The target is the damage-inducible protein DinB from Mucilaginibacter.

Target sequence: MMKNYFIRLFNYDAHANRQMNGLIAQFGGLEKSRGWMAHLLAAQQIWLLRCKNLPAPGVPLWPDNSTEEMTGFITANHADWLSYLETLQPQNFDRVITYKTLKGDGFENTLSDILAHVINHGTHHRAQIGQHLKQAGATLPANDYILYVRDLEKTTS

Starting minibinder sequence: STSGMTPAEKRRRKEELLRERAAVERRLRALDAEMYRIRERYAAALARGASPSSPEARRIMAEHRRVFARFERAMDELKEVYKKLYDFMPF

Co-folded model of the target and the binder:
Amino acid sequence: MMKNYFIRLFNYDAHANRQMNGLIAQFGGLEKSRGWMAHLLAAQQIWLLRCKNLPAPGVPLWPDNSTEEMTGFITANHADWLSYLETLQPQNFDRVITYKTLKGDGFENTLSDILAHVINHGTHHRAQIGQHLKQAGATLPANDYILYVRDLEKTTS
Amino acid sequence: STSGMTPAEKRRRKEELLRERAAVERRLRALDAEMYRIRERYAAALARGASPSSPEARRIMAEHRRVFARFERAMDELKEVYKKLYDFMPF
């Protein structure tokens, strides 16, 4: 069922974001990666508001969040997305979401495409962050989605 | 609509920003590859018995630091392009 699949993807997203935010915190002075992590989380919040047909005029796209604040935002975004997903019926995944840019230009996408985009957007920016971390001397965790799935299977019978 | 721009003007500006993003992304990839090669040279020096504190090893890592600074500036450039693109294609 599409709902359960996206719930698993958003659980992975939160897990991966916690890992990357933890490395940013550990390595201090990684201001560029901190900025991109903040952007990633702000975009998630904006997309959720769009899915709910709510305005987001006060949500900055590039906030200056500390890693401590971002730990809280990862948890809050995850809970809010799961709460939204739990409200969905199977037919809702095909509905069209209409939204606008701050300049008023209109766009449309199916809900399922938006959900996939939010996950892909997170993976894209974590890869950018990973490049910065690696060149700063960090050892990156093995955080591929398929490895996360394997770990879930190990913790269940 | 964006600040009274015609559809053709919006399209041209978006295409310009996408080209700029691609150029910055190419530069980021080139800098990453350059840093990889520098780290390979560092590893080879250590394998030949150079100490990490030797003039050779320190010079190689100084090169890496200079390229890393360029990489971080390109990350800033990429951020500025994304900020401008958001007016035309939400992410």

All structures here are predicted, and all binding outcomes are computed from them rather than measured.

The first variant puts Arg39→Lys into helix 1 of the starting binder, the initial reference, where Arg39 hydrogen-bonds to target Gln135. Modeling suggests that the binder gains affinity. Lys39 keeps that bond, and binder Pro90, far away, now rests against target Trp47. Charge and local partner are unchanged, so the contacts offer no clear reason for the gain. This variant becomes the reference.

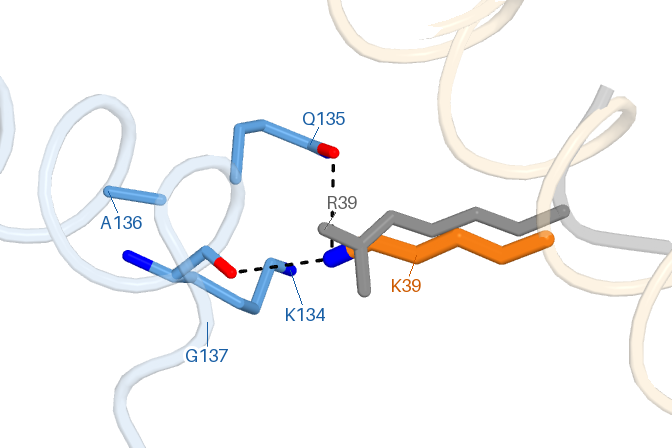
Arg39→Lys, with the old side chain in gray, the new one in orange and target Lys134, Gln135, Ala136 and Gly137 in blue. Throughout, dashed lines are the polar contacts of just the one model drawn; the text goes by what most predictions agree on, which may be fewer bonds.

Phe88→Ile alters a helix 2 residue that only grazes target Phe107. The predicted call is no difference. Ile88 makes marginal contact with target Asp105 and Phe107, while binder Phe91 settles against target Ala43, Ile46 and Trp47. Position 88 is probably too peripheral for its shape to matter, and the reference keeps Phe88.

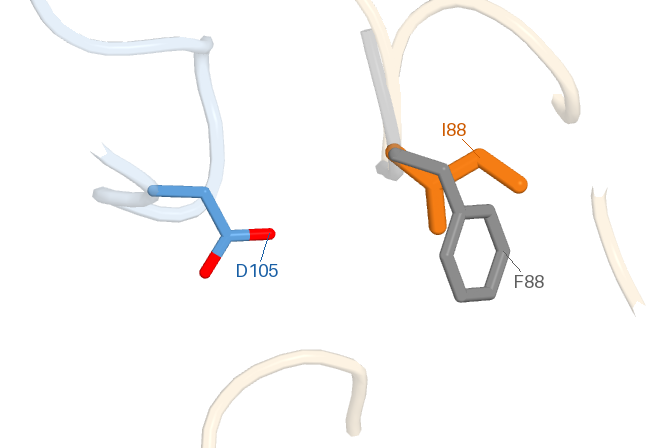
Phe88→Ile, shown with target Asp105.

Lys39→Leu replaces the helix 1 amine that hydrogen-bonds to target Gln135 with a hydrocarbon side chain. The computed effect is neutral for binding. Leu39 cannot form the bond and only brushes Gln135, which suggests that this bond contributes little. Lys39 stays.

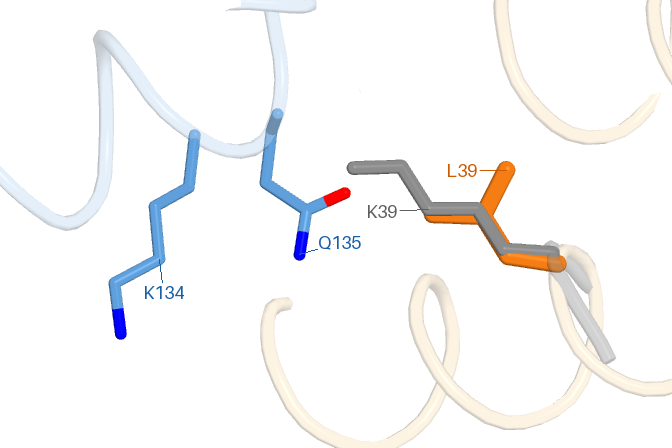
Lys39→Leu beside target Lys134 and Gln135.

Asp32→Ala trims another helix 1 hydrogen-bond partner of target Gln135. Against the reference, the predicted binding outcome is a wash. Ala32 scarcely reaches target Gln131 and Gln135, and binder Lys39 and His64 also lose their bonds to Gln135. Elsewhere, binder Tyr86 gains a hydrogen bond to target His39, and binder Phe91 meets target Ala43 and Ile46. These changes may cancel, or the lost bonds may be worth little. Asp32 is retained.

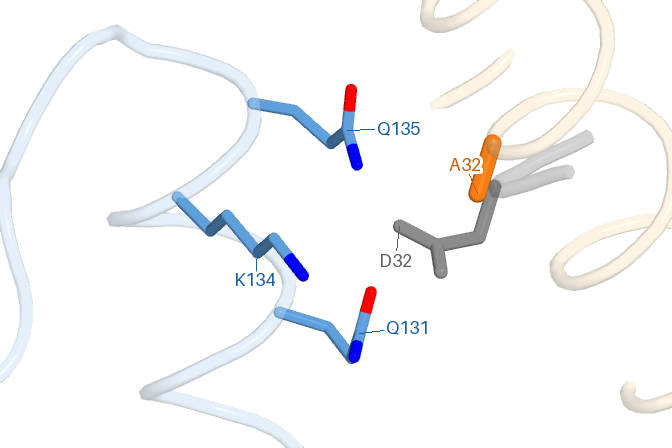
Asp32→Ala with target Gln131, Lys134 and Gln135.

Leu78→Met changes a helix 2 side chain lying against target Trp36. The substitution leaves predicted affinity as is. Met78 covers the same indole, though binder Pro90 loses its contact with target Trp47. Either nonpolar side chain appears adequate here, and Leu78 remains in the reference.

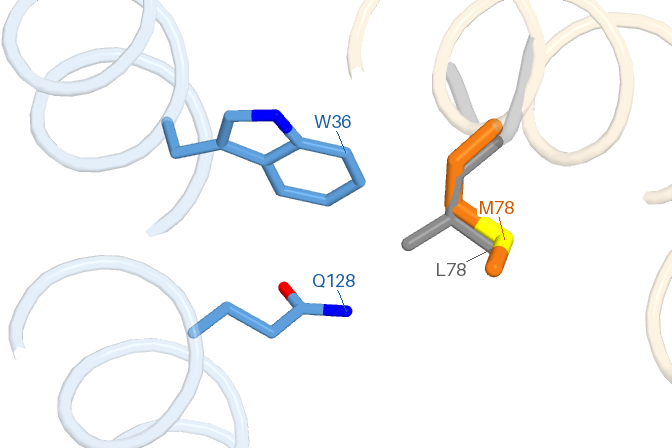
Leu78→Met near target Trp36 and Gln128.

Phe91→Val falls at the end of the binder's C-terminal loop, where the phenylalanine makes only glancing contact with target Ala43, Trp47, Arg50, His117 and His121. Modeling suggests that the binder gains affinity with this substitution. Val91 nestles against target Ala43 and Leu61 and forms a backbone hydrogen bond with target His117. The smaller, branched side chain probably lets the terminus seat where the bulky ring fits poorly. Val91 joins Lys39 in the new reference.

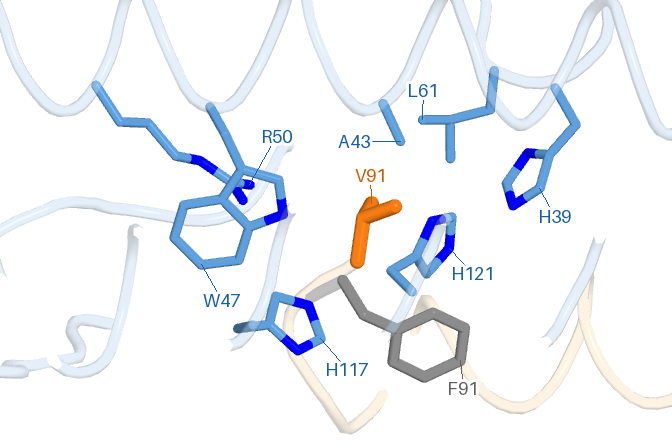
Phe91→Val among target His39, Ala43, Trp47, Arg50, Leu61, His117 and His121.

Tyr36→Asp exchanges a helix 1 ring that skims target Gln135 for a short acid. The computed call is better. Asp36 forms a salt bridge with target Lys134 and a hydrogen bond with Gln135. Binder Asp32 adds a backbone hydrogen bond with Gln135 and binder Tyr86 reaches target Trp62, while binder Lys39 gives up a bond to the backbone of Lys134. The likely benefit is a complementary charge in place of a largely idle ring. The reference now carries Asp36 as well.

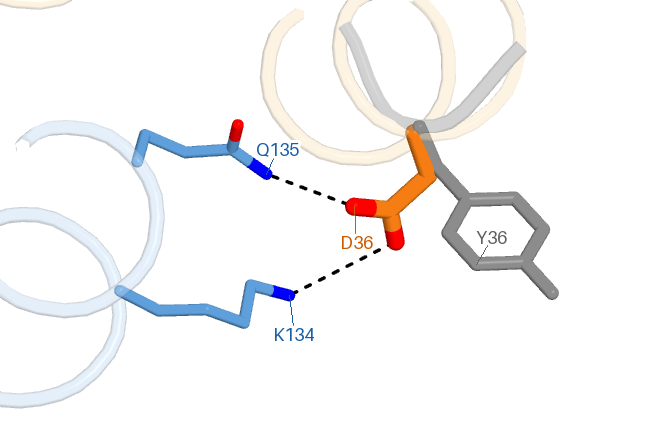
Tyr36→Asp beside target Lys134 and Gln135.

Phe68→Ser puts a small polar residue in helix 2, where the ring lies across target His132, Gln135 and Ala136. Relative to the reference, the predicted binding outcome is a loss. Ser68 finds no lasting partner on the target. Binder His64 loses its bond to Gln135 and binder Lys79 leaves target Trp36, although binder Glu72 gains a salt bridge with target Lys32. Serine is presumably too small and polar to cover this stretch of target helix. Phe68 is kept.

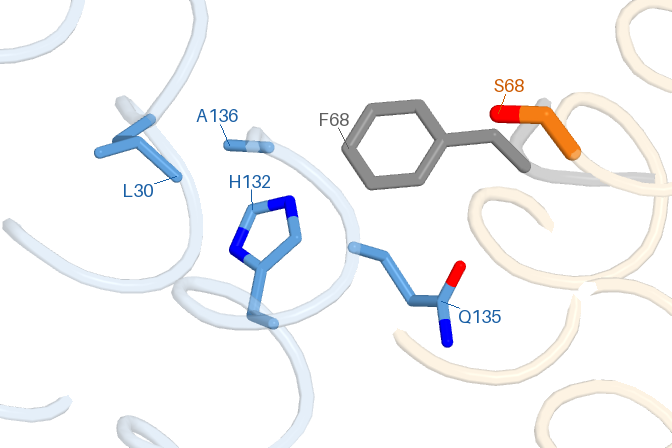
Phe68→Ser with target Leu30, His132, Gln135 and Ala136.

Tyr86→Asn shortens a helix 2 residue that hydrogen-bonds to target His39 and sits against His39, Leu61 and Trp62. Affinity is expected to stay as it is. Asn86 holds only the Leu61 contact, so the tyrosine's other interactions seem to add little net benefit. The reference is unchanged.

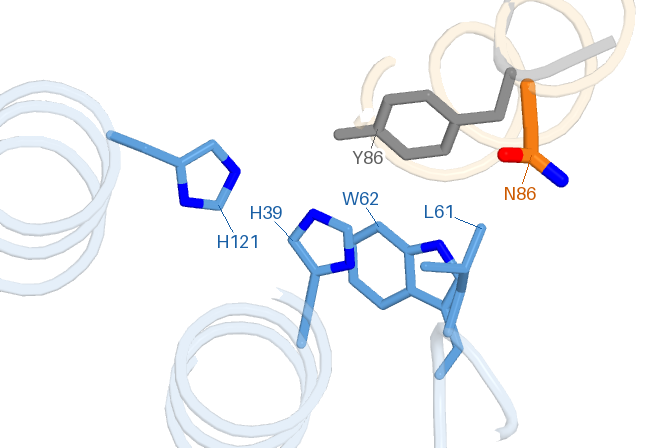
Tyr86→Asn near target His39, Leu61, Trp62 and His121.

Phe68→Tyr adds a hydroxyl to the ring covering target His132, Gln135 and Ala136. Modeling suggests that the binder retains its affinity. Tyr68 preserves that packing and hydrogen-bonds to His132, while binder Asp32 slips off target Gln131. Taken with the serine variant, this points to the ring as the useful part; the new bond may merely replace one to water. The reference keeps Phe68.

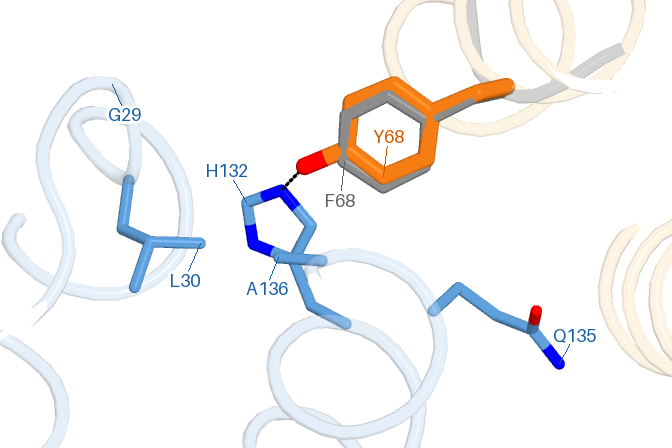
Phe68→Tyr with target Gly29, Leu30, His132, Gln135 and Ala136.

Tyr86→Phe takes the hydroxyl off the residue that hydrogen-bonds to target His39 and also contacts target Leu61 and Trp62. The predicted call is no difference. Phe86 lies against the same residues without the hydrogen bond, which again looks dispensable. The substitution is not carried forward.

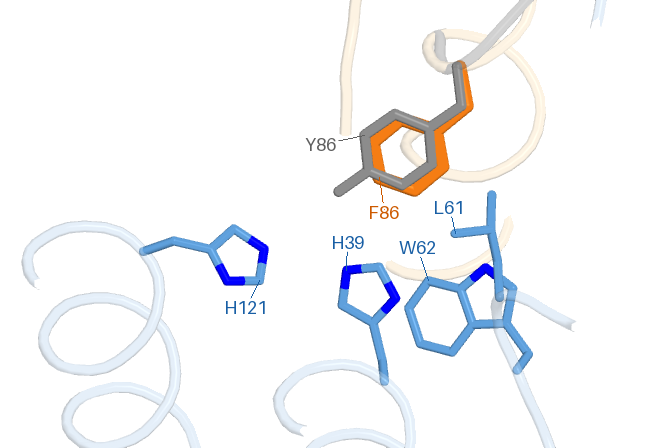
Tyr86→Phe beside target His39, Leu61, Trp62 and His121.

Phe88→Leu returns to the end of helix 2, where the ring lightly touches target Phe107. The modeled effect on binding is neutral. Leu88 is just as loosely engaged with Phe107, consistent with a position at the rim of the interface. Phe88 stays.

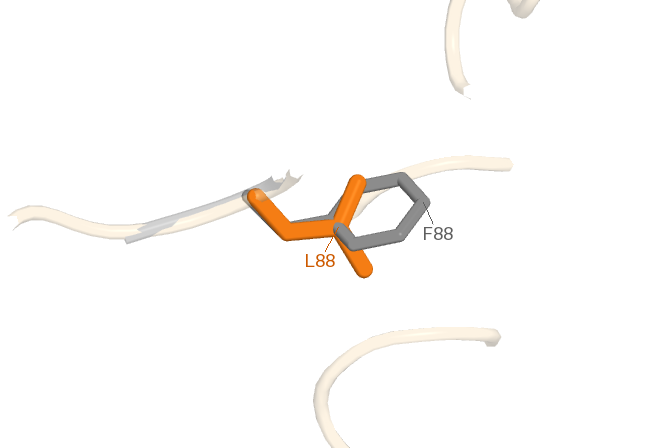
Phe88→Leu, with no target residue close enough to be drawn.

Tyr82→Met replaces a helix 2 ring set against target Trp36, Trp62 and His125. Compared with the reference, the computed binding outcome is a wash. Met82 keeps contact with both tryptophans but not with the histidine. A flexible nonpolar chain can apparently cover the indoles about as well as a ring does. Tyr82 is retained.

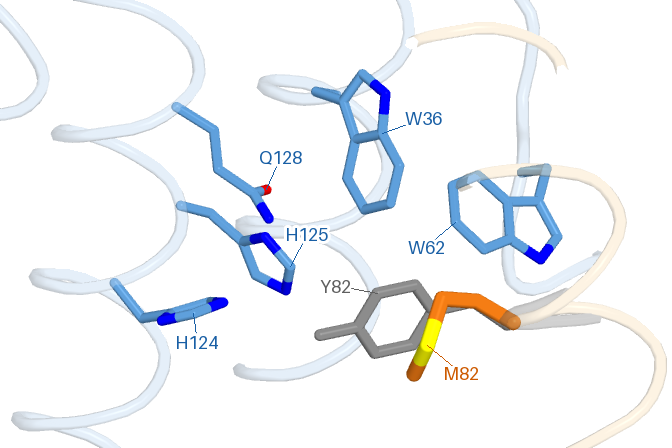
Tyr82→Met among target Trp36, Trp62, His124, His125 and Gln128.

Met89→Leu changes a residue in the binder's C-terminal loop that just brushes target Thr101 and Phe107. The substitution leaves predicted affinity where it is. Leu89 has only a faint contact with Thr101, so neither side chain is likely to bury much target surface. Met89 remains.

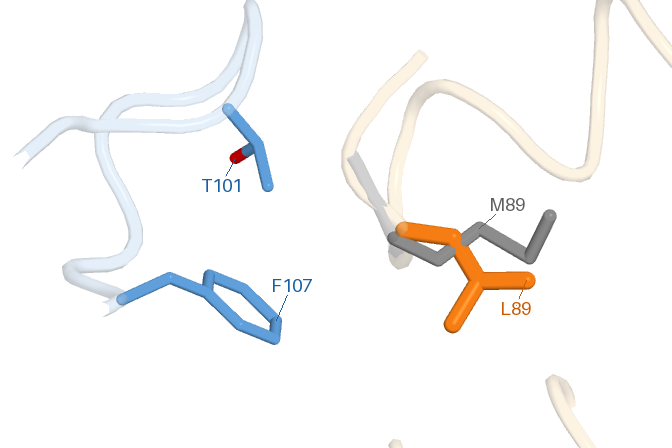
Met89→Leu near target Thr101 and Phe107.

Tyr86→Ser swaps the ring that meets target His39, Leu61 and Trp62, and hydrogen-bonds to His39, for a very short polar side chain. Modeling suggests that the binder retains its affinity. Ser86 hardly reaches Leu61, and binder Val91 loses its contact with target Ala43. With Asn, Phe and Ser all tolerated, position 86 appears to matter much less than its contacts imply. The reference stands.

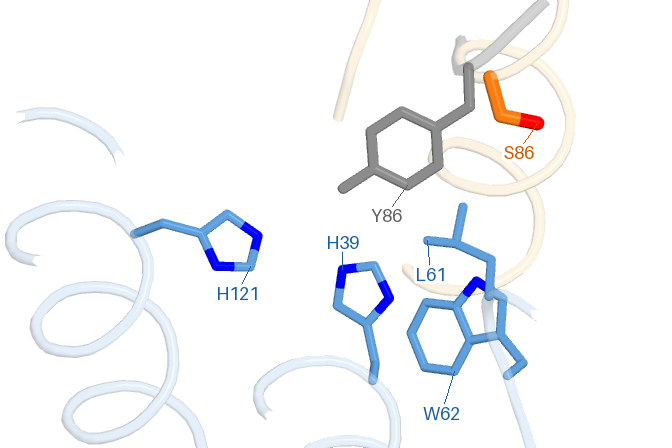
Tyr86→Ser with target His39, Leu61, Trp62 and His121.

The best design overall is Tyr36→Asp/Arg39→Lys/Phe91→Val. Its predicted binding is far better than that of the start, and its interface is modeled with confidence.

Final sequence: STSGMTPAEKRRRKEELLRERAAVERRLRALDAEMDRIKERYAAALARGASPSSPEARRIMAEHRRVFARFERAMDELKEVYKKLYDFMPV

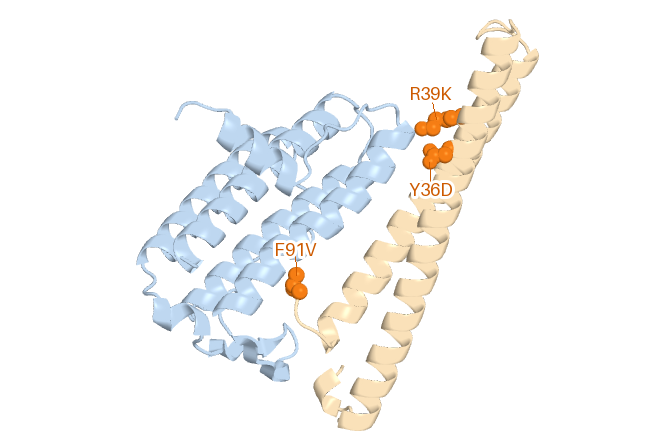
The whole final complex, with the target in pale blue, the binder in pale orange and the side chains that differ from the start as orange spheres.

The predictions favor an aromatic ring, Phe or Tyr, at binder position 68 to cover target His132, Gln135 and Ala136. They also favor an acid at binder position 36, facing target Lys134 and Gln135, and a compact nonpolar residue such as Val at position 91, against target Ala43 and Leu61. At binder position 39, Lys is preferred to Arg, but Leu does about as well as Lys, so a positive charge seems unnecessary. Binder positions 78 and 82 supply nonpolar surface to the patch formed by target Trp36 and Trp62, and each accepts Met.

The modeled interface also includes binder Phe71, Glu72 and Met75 around target His132, and salt bridges from binder Lys10 to target Asp105 and from binder Asp76 to target Lys32, though no variant tests their importance. Binder positions 86, 88 and 89 tolerate every single substitution tried, and position 32 tolerates Ala, at least before Asp36 is present. The choices to avoid, on these predictions, are a small polar residue such as Ser at 68, Arg at 39, and bulky, loosely seated rings at 36 and 91.